Mutating a nanobody against a MarR family regulator

The target is a DNA-binding MarR family transcriptional regulator from Micromonosporaceae.

Target sequence: MLFHQAAAARLGLSAGDLKTLELIAVDGPFSASELARRTGLTAAGITSVVGRLAAGGFVVRETDPADRRRAIIRATDTERPELAETFARLGQALGGVITEYEPAEQAAIVSYLHRMIEVLREQTIRLGSDPR

Starting nanobody, numbered sequentially along the chain: QVQLVESGGGLVQAGGSLRLSCAASGAGSRFRVNTWFRQAPGKEREFVAAVFALGNIKTYLPSVKGRFTISRDNAKNTVYLQMSSLKPEDTAVYYCGGSHDSIAFFLKSPDYWGQGTQVTVSS

Modelled complex:
């Protein structure tokens, strides 16, 4: 949460807008209707977010080459050096913490983190499958 | 079921160029971070380059910065490493990696690895 807020501030975006941008960057491109389904935002909400992201140069709207009736939203290839500084500082901080441990301990910590991520992914899938 | 397949390696003279490709397939084969690592004989695997989907942020091993460029093509689900001004010390097996979480990158432990492609730079 806090890392996304700091990264968003560096880009002049809200945390919510940054999250939408990340979805487009990782899993895109998307139509507006696909984005609405993925985000739970209304059509007006999608228009607003995409408008802000396009105005900032983060996304473009294009005609789908495979279907000329369809417009898609794609993340641009523009590098963001201000975000690179933020990731570099995070990497230094995380690297500093891990070096306090012995190599065998580092391996155990990494193994535990990978397992924890898998458990959280599995529980998130179950929660999404359960209406409650 | 996620599969990463490297290609584009080979033999090249010093000063030459190569472009490596990393094609990803399977459910869950879209990543927050894509990486290239390399391993020379008798040495530890070392980080070469990474690209973050968010912000298209690129980071490089200092010794390759300015000579290598990492990029993504989401339409082809493929990551590239453009290598130029190659030196004999760049000789290694090059591996691509993919991470669903940025923490795995910072711990130098991607979730998935390819099989590797050999790059040999002759003097």
């Amino acid at each position: 949460m806090l890392f996304h807020q700091a990264a968003a501030a560096r880009l002049g975006l809200s945390a919510g807008d940054l999250k939408t941008l990340e979805l487009i960057a990782v899993d895109g491109p998307f139509s507006a209707s696909e984005l609405a389904r993925r985000t739970g935002l209304t059509a007006a909400g999608i228009t607003s977010v995409v408008g802000r992201l396009a105005a900032g140069g983060f996304v473009v709207r294009e005609t789908d080459p495979a279907d000329r009736r369809r417009a898609i939203i794609r993340a641009t290839d523009t590098e963001r050096p201000e975000l690179a500084e933020t990731f570099a500082r995070l990497g230094q901080a995380l690297g500093g913490v891990i070096t306090e441990y012995e190599p065998a301990e580092q391996a155990a910590i990494v193994s535990y983190l990978h397992r924890m991520i898998e458990v959280l992914r599995e529980q998130t899938i179950r929660l999404g499958s359960d209406p409650r | 079921q996620v599969q990463l397949v490297e290609s584009g390696g080979g033999l090249v003279q010093a000063g030459g160029s190569l472009r490596l490709s990393c094609a990803a397939s399977g459910a869950g084969s879209r990543f927050r971070v894509n990486t290239w690592f390399r391993q020379a004989p008798g040495k530890e695997r070392e980080f070469v380059a990474a690209v973050f989907a968010l912000g298209n942020i690129k980071t490089y091993l200092p010794s390759v910065k300015g000579r290598f460029t990492i990029s993504r093509d989401n339409a082809k689900n493929t990551v590239y490493l453009q290598m130029s001004s190659l030196k004999p010390e760049d000789t290694a097996v090059y591996y691509c990696g993919g991470s669903h979480d940025s923490i795995a990158f910072f711990l130098k432990s991607p979730d998935y690895w390819g099989q590797g492609t050999q790059v040999t730079v002759s003097s």

All structures and binding changes described here are computed predictions, and none has been confirmed by measurement.

1. Does tryptophan in place of the binder's Asn56 in CDR2, together with arginine in place of Asp111 in CDR3, damage binding? Prediction: it doesn't; binding is stable. Asn56 hydrogen-bonds to the backbone of target Asp77, whereas tryptophan drops that bond and spreads over target Leu11, Phe58, Leu83 and the stretch from Asp77 to Arg80. Asp111 only grazes target His114, while arginine rests on it and forms a salt bridge with target Glu118. However, binder Leu54 loses some packing and Gly55 its backbone bond to target Arg80, so gains and losses may cancel. The starting design remains the baseline.

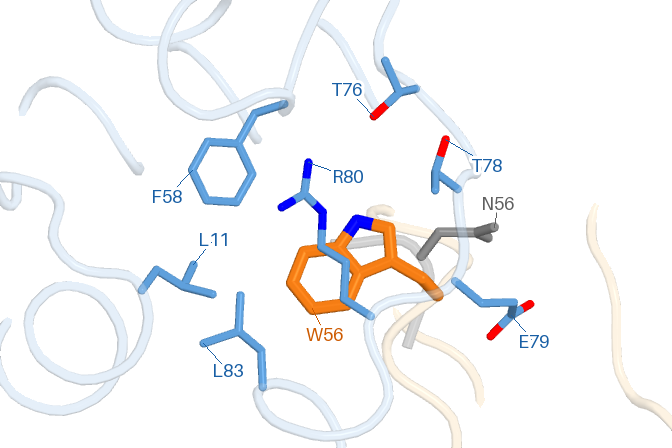
Tryptophan in place of Asn56, with the old side chain gray, the new one orange, and target residues including Leu11, Phe58 and Leu83 blue. These views use one predicted model apiece and draw its polar contacts as dashes; only those that persist from model to model count as bonds in the text.

2. If the binder carries only arginine in place of Asn56, does binding get stronger? Prediction: no, it weakens instead. Arginine still lies against target Asp77 but lacks the hydrogen bond to its backbone. Binder Gly55 also loses its bond to target Arg80, and binder Lys58 its salt bridge with target Glu79. Unlike tryptophan, arginine seems to offer no new packing to pay for the lost polar contacts. Asn56 stays.

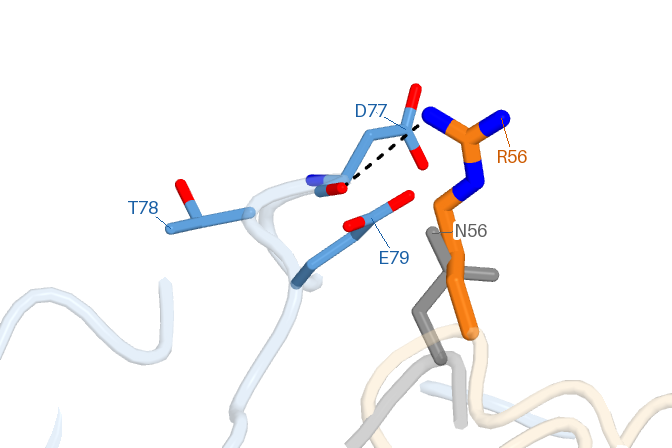
Arginine in place of Asn56, beside target Asp77, Thr78 and Glu79.

3. Do arginine in place of Gly55 and tyrosine in place of Ile57, both in CDR2, give the target a stronger partner than the baseline? Prediction: no, a far weaker one. In the baseline, Gly55 bonds backbone to backbone with target Arg80, and Ile57 sits against target Leu83, Ala84 and Phe87. The variant cannot be placed reliably on the target, so its contacts are unknown. A charge near hydrophobic residues or crowding by the larger side chains could be responsible, and neither mutation can be singled out. Both are dropped.

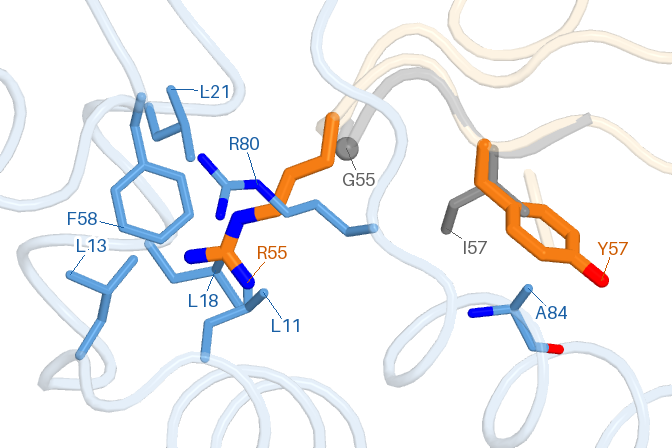
Arginine in place of Gly55 and tyrosine in place of Ile57, laid onto the earlier pose near target Leu11, Leu13, Leu18, Leu21, Phe58, Arg80 and Ala84.

4. Is it true, as a colleague might suggest, that isoleucine in place of Phe106 in CDR3 makes a poorer binder than the baseline? Prediction: yes, it binds more poorly. The phenylalanine ring covers target Phe87, Leu90, Gly91 and Leu94, of which isoleucine reaches only Gly91 and Leu94. Binder Asp101 also leaves target Ile117. Hydrophobicity alone is apparently insufficient on this helical patch, which seems to suit a broad ring. The baseline is unchanged.

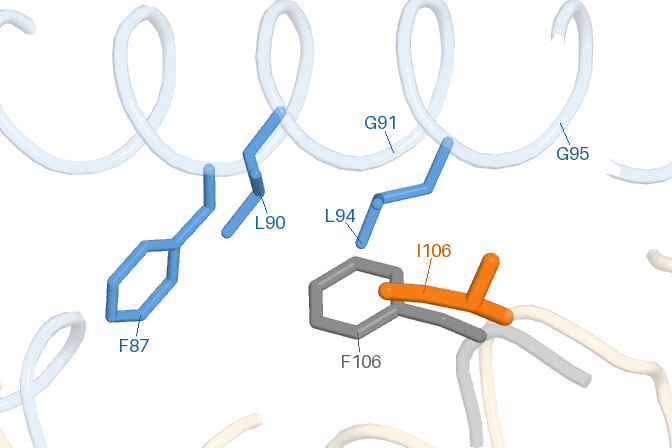
Isoleucine in place of Phe106, with target Phe87, Leu90, Gly91, Leu94 and Gly95.

5. What does glutamine in place of the binder's Asp111 do to affinity? Prediction: it raises it. Where aspartate hardly meets target His114, glutamine lies against target His114 and Ile117 and hydrogen-bonds to Glu118. Binder Asn74 gains a bond to the backbone of target Gly28, and binder Ile103 reaches target Leu113. Replacing a negative charge near a glutamate with a hydrogen-bond donor plausibly helps. Arginine also reaches that glutamate in step 1, where the accompanying mutation may mask a benefit. Gln111 joins the baseline.

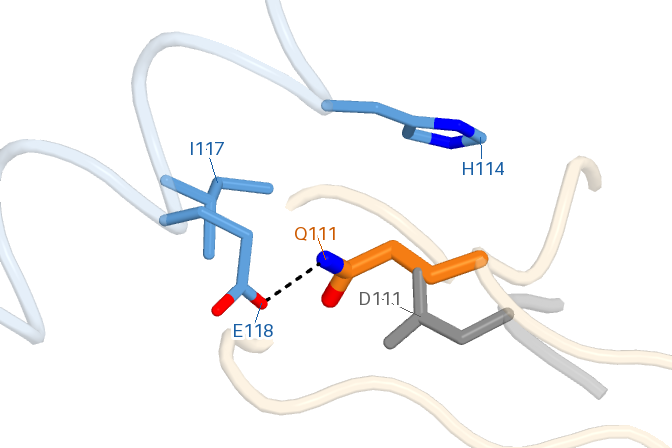
Glutamine in place of Asp111, with target His114, Ile117 and Glu118.

6. Is binding enhanced by phenylalanine in place of the binder's Gly55? Prediction: yes, it is enhanced. In the current baseline, glycine only skims target Thr78, Glu79 and Arg80. The new ring settles among target Ala8, Leu11, Leu13, Leu18, Leu21, Phe58 and Leu83, apparently filling a hydrophobic pocket that would poorly suit the arginine of step 3. Binder Leu54 picks up target His4, although binder Arg30 and Ile103 lose their packing with target Val26 and Leu113, respectively. Phe55 is carried forward.

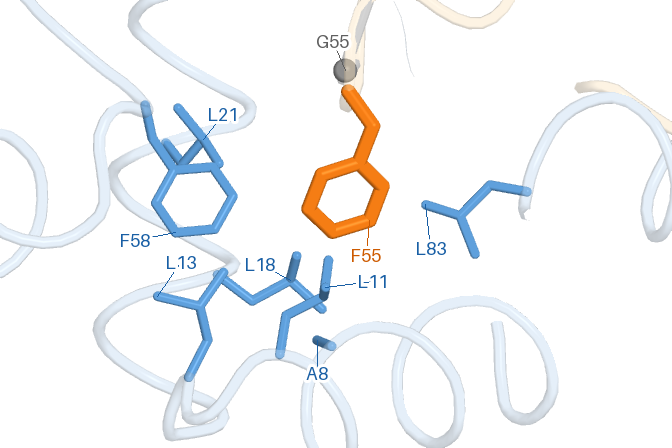
Phenylalanine in place of Gly55, with target Ala8, Leu11, Leu13, Leu18, Leu21, Phe58 and Leu83.

7. Does leucine in place of Phe52 in CDR2, with tyrosine in place of Phe106 in CDR3, damage binding? Prediction: it doesn't; binding improves. Leucine preserves the contact with target Phe87. Tyrosine keeps the baseline ring's contacts with target Leu90, Gly91 and Leu94, adds Met1 and Phe87, and hydrogen-bonds to His4. Binder Phe55, Asn56 and Ala75 gain contacts, while Ala53 and Leu107 lose some. A ring with a polar tip is an appealing explanation, but the credit belongs to the pair, and both enter the baseline.

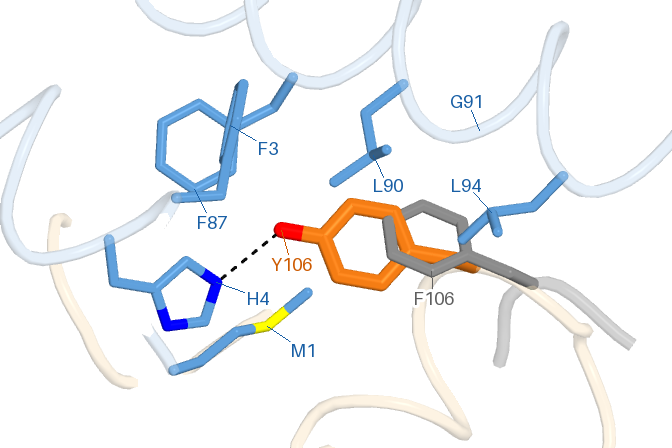
Tyrosine in place of Phe106, with target residues including Met1, His4, Phe87, Leu90 and Leu94.

8. If the binder carries proline in place of Lys58 in CDR2, does binding get stronger? Prediction: no, it weakens greatly. Lysine rests against target Glu79 and forms a salt bridge with it, whereas proline finds no lasting contact. The binder shifts on the target, its Asn56 losing a bond to the backbone of target Thr78 and its Ser109 parting from target Val110. Both the missing charge and proline's constraint on the backbone may contribute. Lys58 is retained.

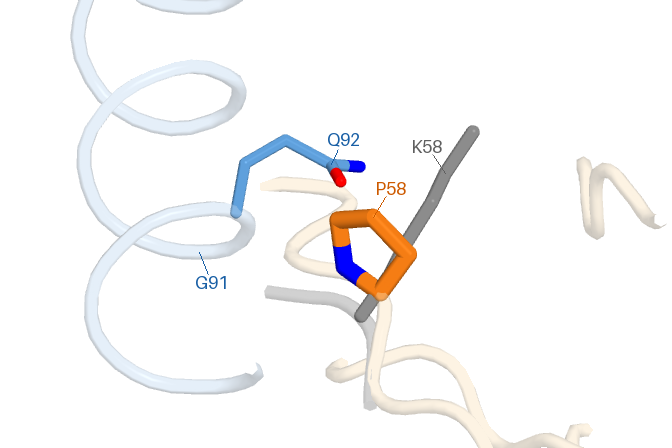
Proline in place of Lys58, with the old binder laid onto the new pose and target Gly91 and Gln92 shown.

9. Does valine in place of the binder's Ile57 give the target a stronger partner than the baseline? Prediction: no, an equivalent one. The shorter side chain lets go of target Leu83 but still meets Ala84 and Phe87. A small branched hydrophobic residue appears sufficient here, and the baseline keeps Ile57.

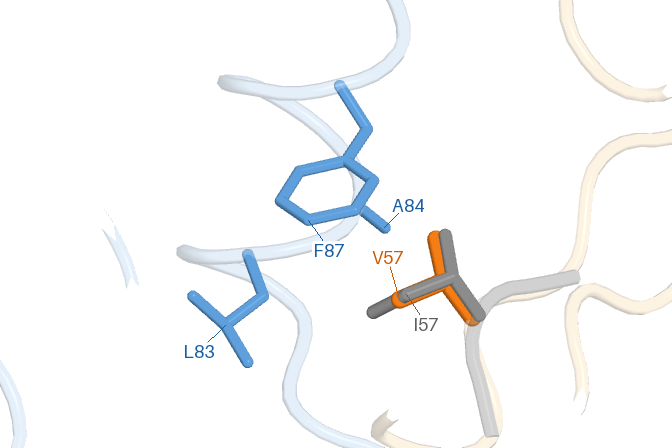
Valine in place of Ile57, with target Leu83, Ala84 and Phe87.

10. Suppose a colleague expects asparagine in place of Ser109 in CDR3 to weaken binding: do you agree? Prediction: binding is comparable. Either residue touches target Val110 and uses its own backbone to hydrogen-bond to target His114, which may explain the tolerance. A new bond from binder His100 to target Arg121 brings no evident advantage, and Ser109 stays.

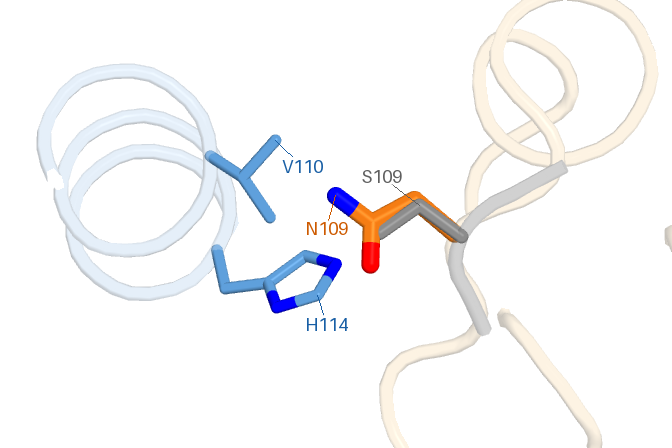
Asparagine in place of Ser109, with target Val110 and His114.

11. What does methionine in place of Leu54 in CDR2 do to affinity? Prediction: it leaves it about unchanged. Leucine contacts target His4, Leu18, Leu21 and Glu22, and methionine retains only His4 and Leu18. The lost packing seems to matter little, perhaps because binder Phe55 already covers target Leu21. The mutation is not adopted.

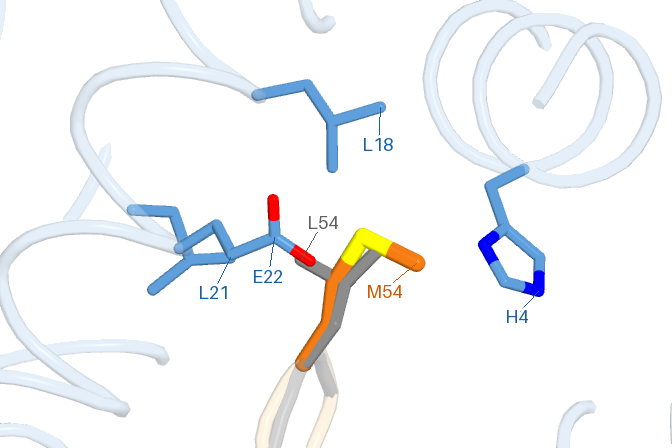
Methionine in place of Leu54, with target His4, Leu18, Leu21 and Glu22.

12. Is binding enhanced by tyrosine in place of Asp101 and leucine in place of Ser102, both in CDR3? Prediction: no, it is diminished. Tyrosine keeps aspartate's contact with target Ile117 and adds a hydrogen bond to target Glu118. Leucine presses against target Met1 and His4, which serine only brushes. Yet binder His100 loses its own bond to target Glu118, binder Asn56 its bond to target Thr78, and binder Ala75 its contact with target Pro29. The added bulk may win local contacts at the expense of the wider fit. Neither mutation is kept.

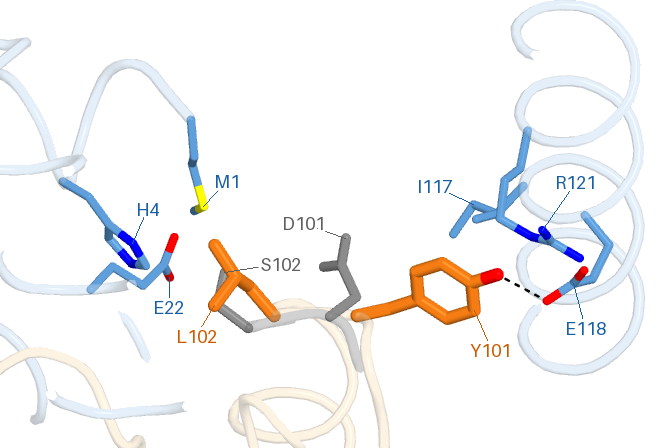
Tyrosine in place of Asp101 and leucine in place of Ser102, with target Met1, His4, Glu22, Ile117, Glu118 and Arg121.

13. Does asparagine in place of the binder's Leu54 damage binding? Prediction: it doesn't; binding holds steady. Asparagine gives up leucine's packing with target Leu18 and Leu21, stays against target Glu22, and hydrogen-bonds to both that residue and target His4. On this mixed surface, polar bonds can apparently stand in for hydrophobic contact. The baseline retains Leu54.

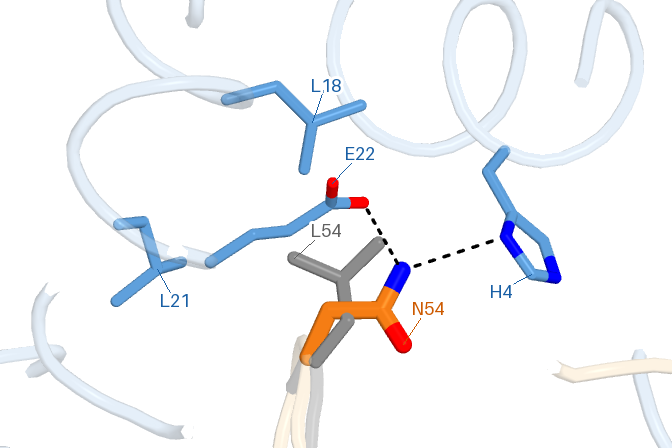
Asparagine in place of Leu54, with target His4, Leu18, Leu21 and Glu22.

14. If the binder carries aspartate in place of its Gly28 in CDR1 and tyrosine in place of Asp101, does binding get stronger? Prediction: no, it becomes much weaker. In the baseline, binder Gly28 scarcely reaches target Arg121, and Asp101 lies on target Ile117. No dependable arrangement emerges for the variant, so contacts cannot explain the loss. Tyr101 also appears in step 12, which casts suspicion on it, but it is never tested alone. The baseline stands.

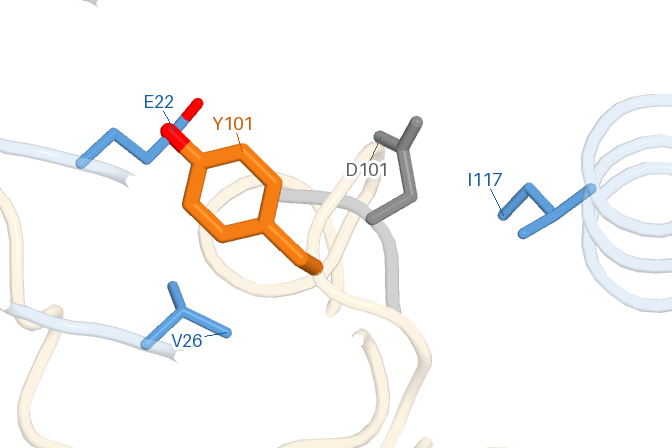
Tyrosine in place of Asp101, laid onto the earlier pose near target Glu22, Val26 and Ile117.

15. Does glycine in place of the binder's Ser109 give the target a stronger partner than the baseline? Prediction: no, a far weaker one. Glycine holds neither the packing with target Val110 nor the backbone bond to target His114. Binder Leu54, Phe55 and Asn74 also lose contacts, although Arg30, Ala53 and Tyr106 gain some. Since asparagine is tolerated here, glycine's flexibility or lack of a side chain probably leaves the loop poorly positioned. Ser109 remains.

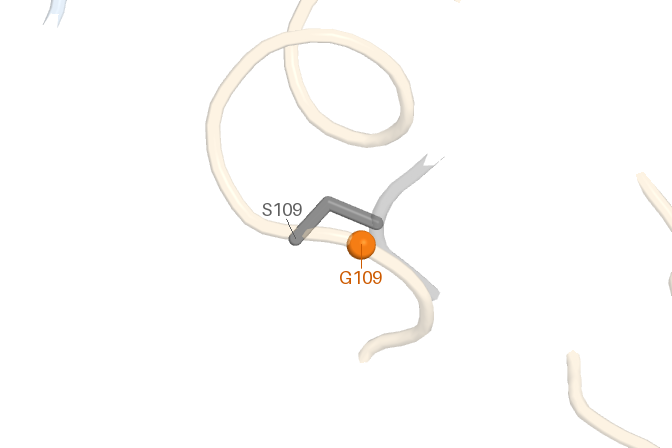
Glycine in place of Ser109, with the old binder laid onto the new pose.

The best design comes from step 7. It carries Leu52, Phe55, Tyr106 and Gln111, has a confidently modelled interface, and is predicted to bind far better than the starting nanobody.

Final sequence: QVQLVESGGGLVQAGGSLRLSCAASGAGSRFRVNTWFRQAPGKEREFVAAVLALFNIKTYLPSVKGRFTISRDNAKNTVYLQMSSLKPEDTAVYYCGGSHDSIAFYLKSPQYWGQGTQVTVSS

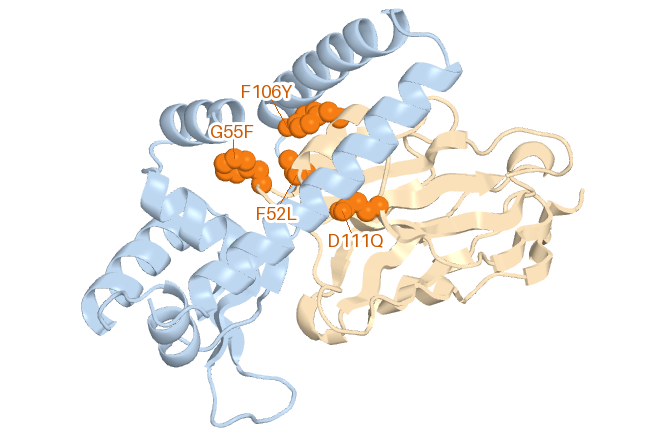
The whole final complex, with the target pale blue, the binder pale orange and the side chains that differ from the start as orange spheres.

What, then, does this target want from a binder? The predictions favor phenylalanine at binder position 55, in the pocket lined by target leucines and Phe58, and an aromatic ring at 106, across the target helix from Phe87 to Leu94. Tyrosine there does best, tested together with leucine at 52. They also favor glutamine over aspartate at 111, facing target Glu118, and keeping the polar anchors: asparagine at 56 by the backbone of target Asp77, lysine at 58 opposite target Glu79, and serine or asparagine at 109 by target His114. Binder positions 54 and 57 are more forgiving, the first accepting leucine, methionine or asparagine and the second isoleucine or valine.

The predictions disfavor arginine at 56, isoleucine at 106 and especially proline at 58 or glycine at 109. They also go against arginine at 55 paired with tyrosine at 57, and both pairings that put tyrosine at 101. Added bulk looks most promising where it fills an empty pocket and leaves the polar anchors in place.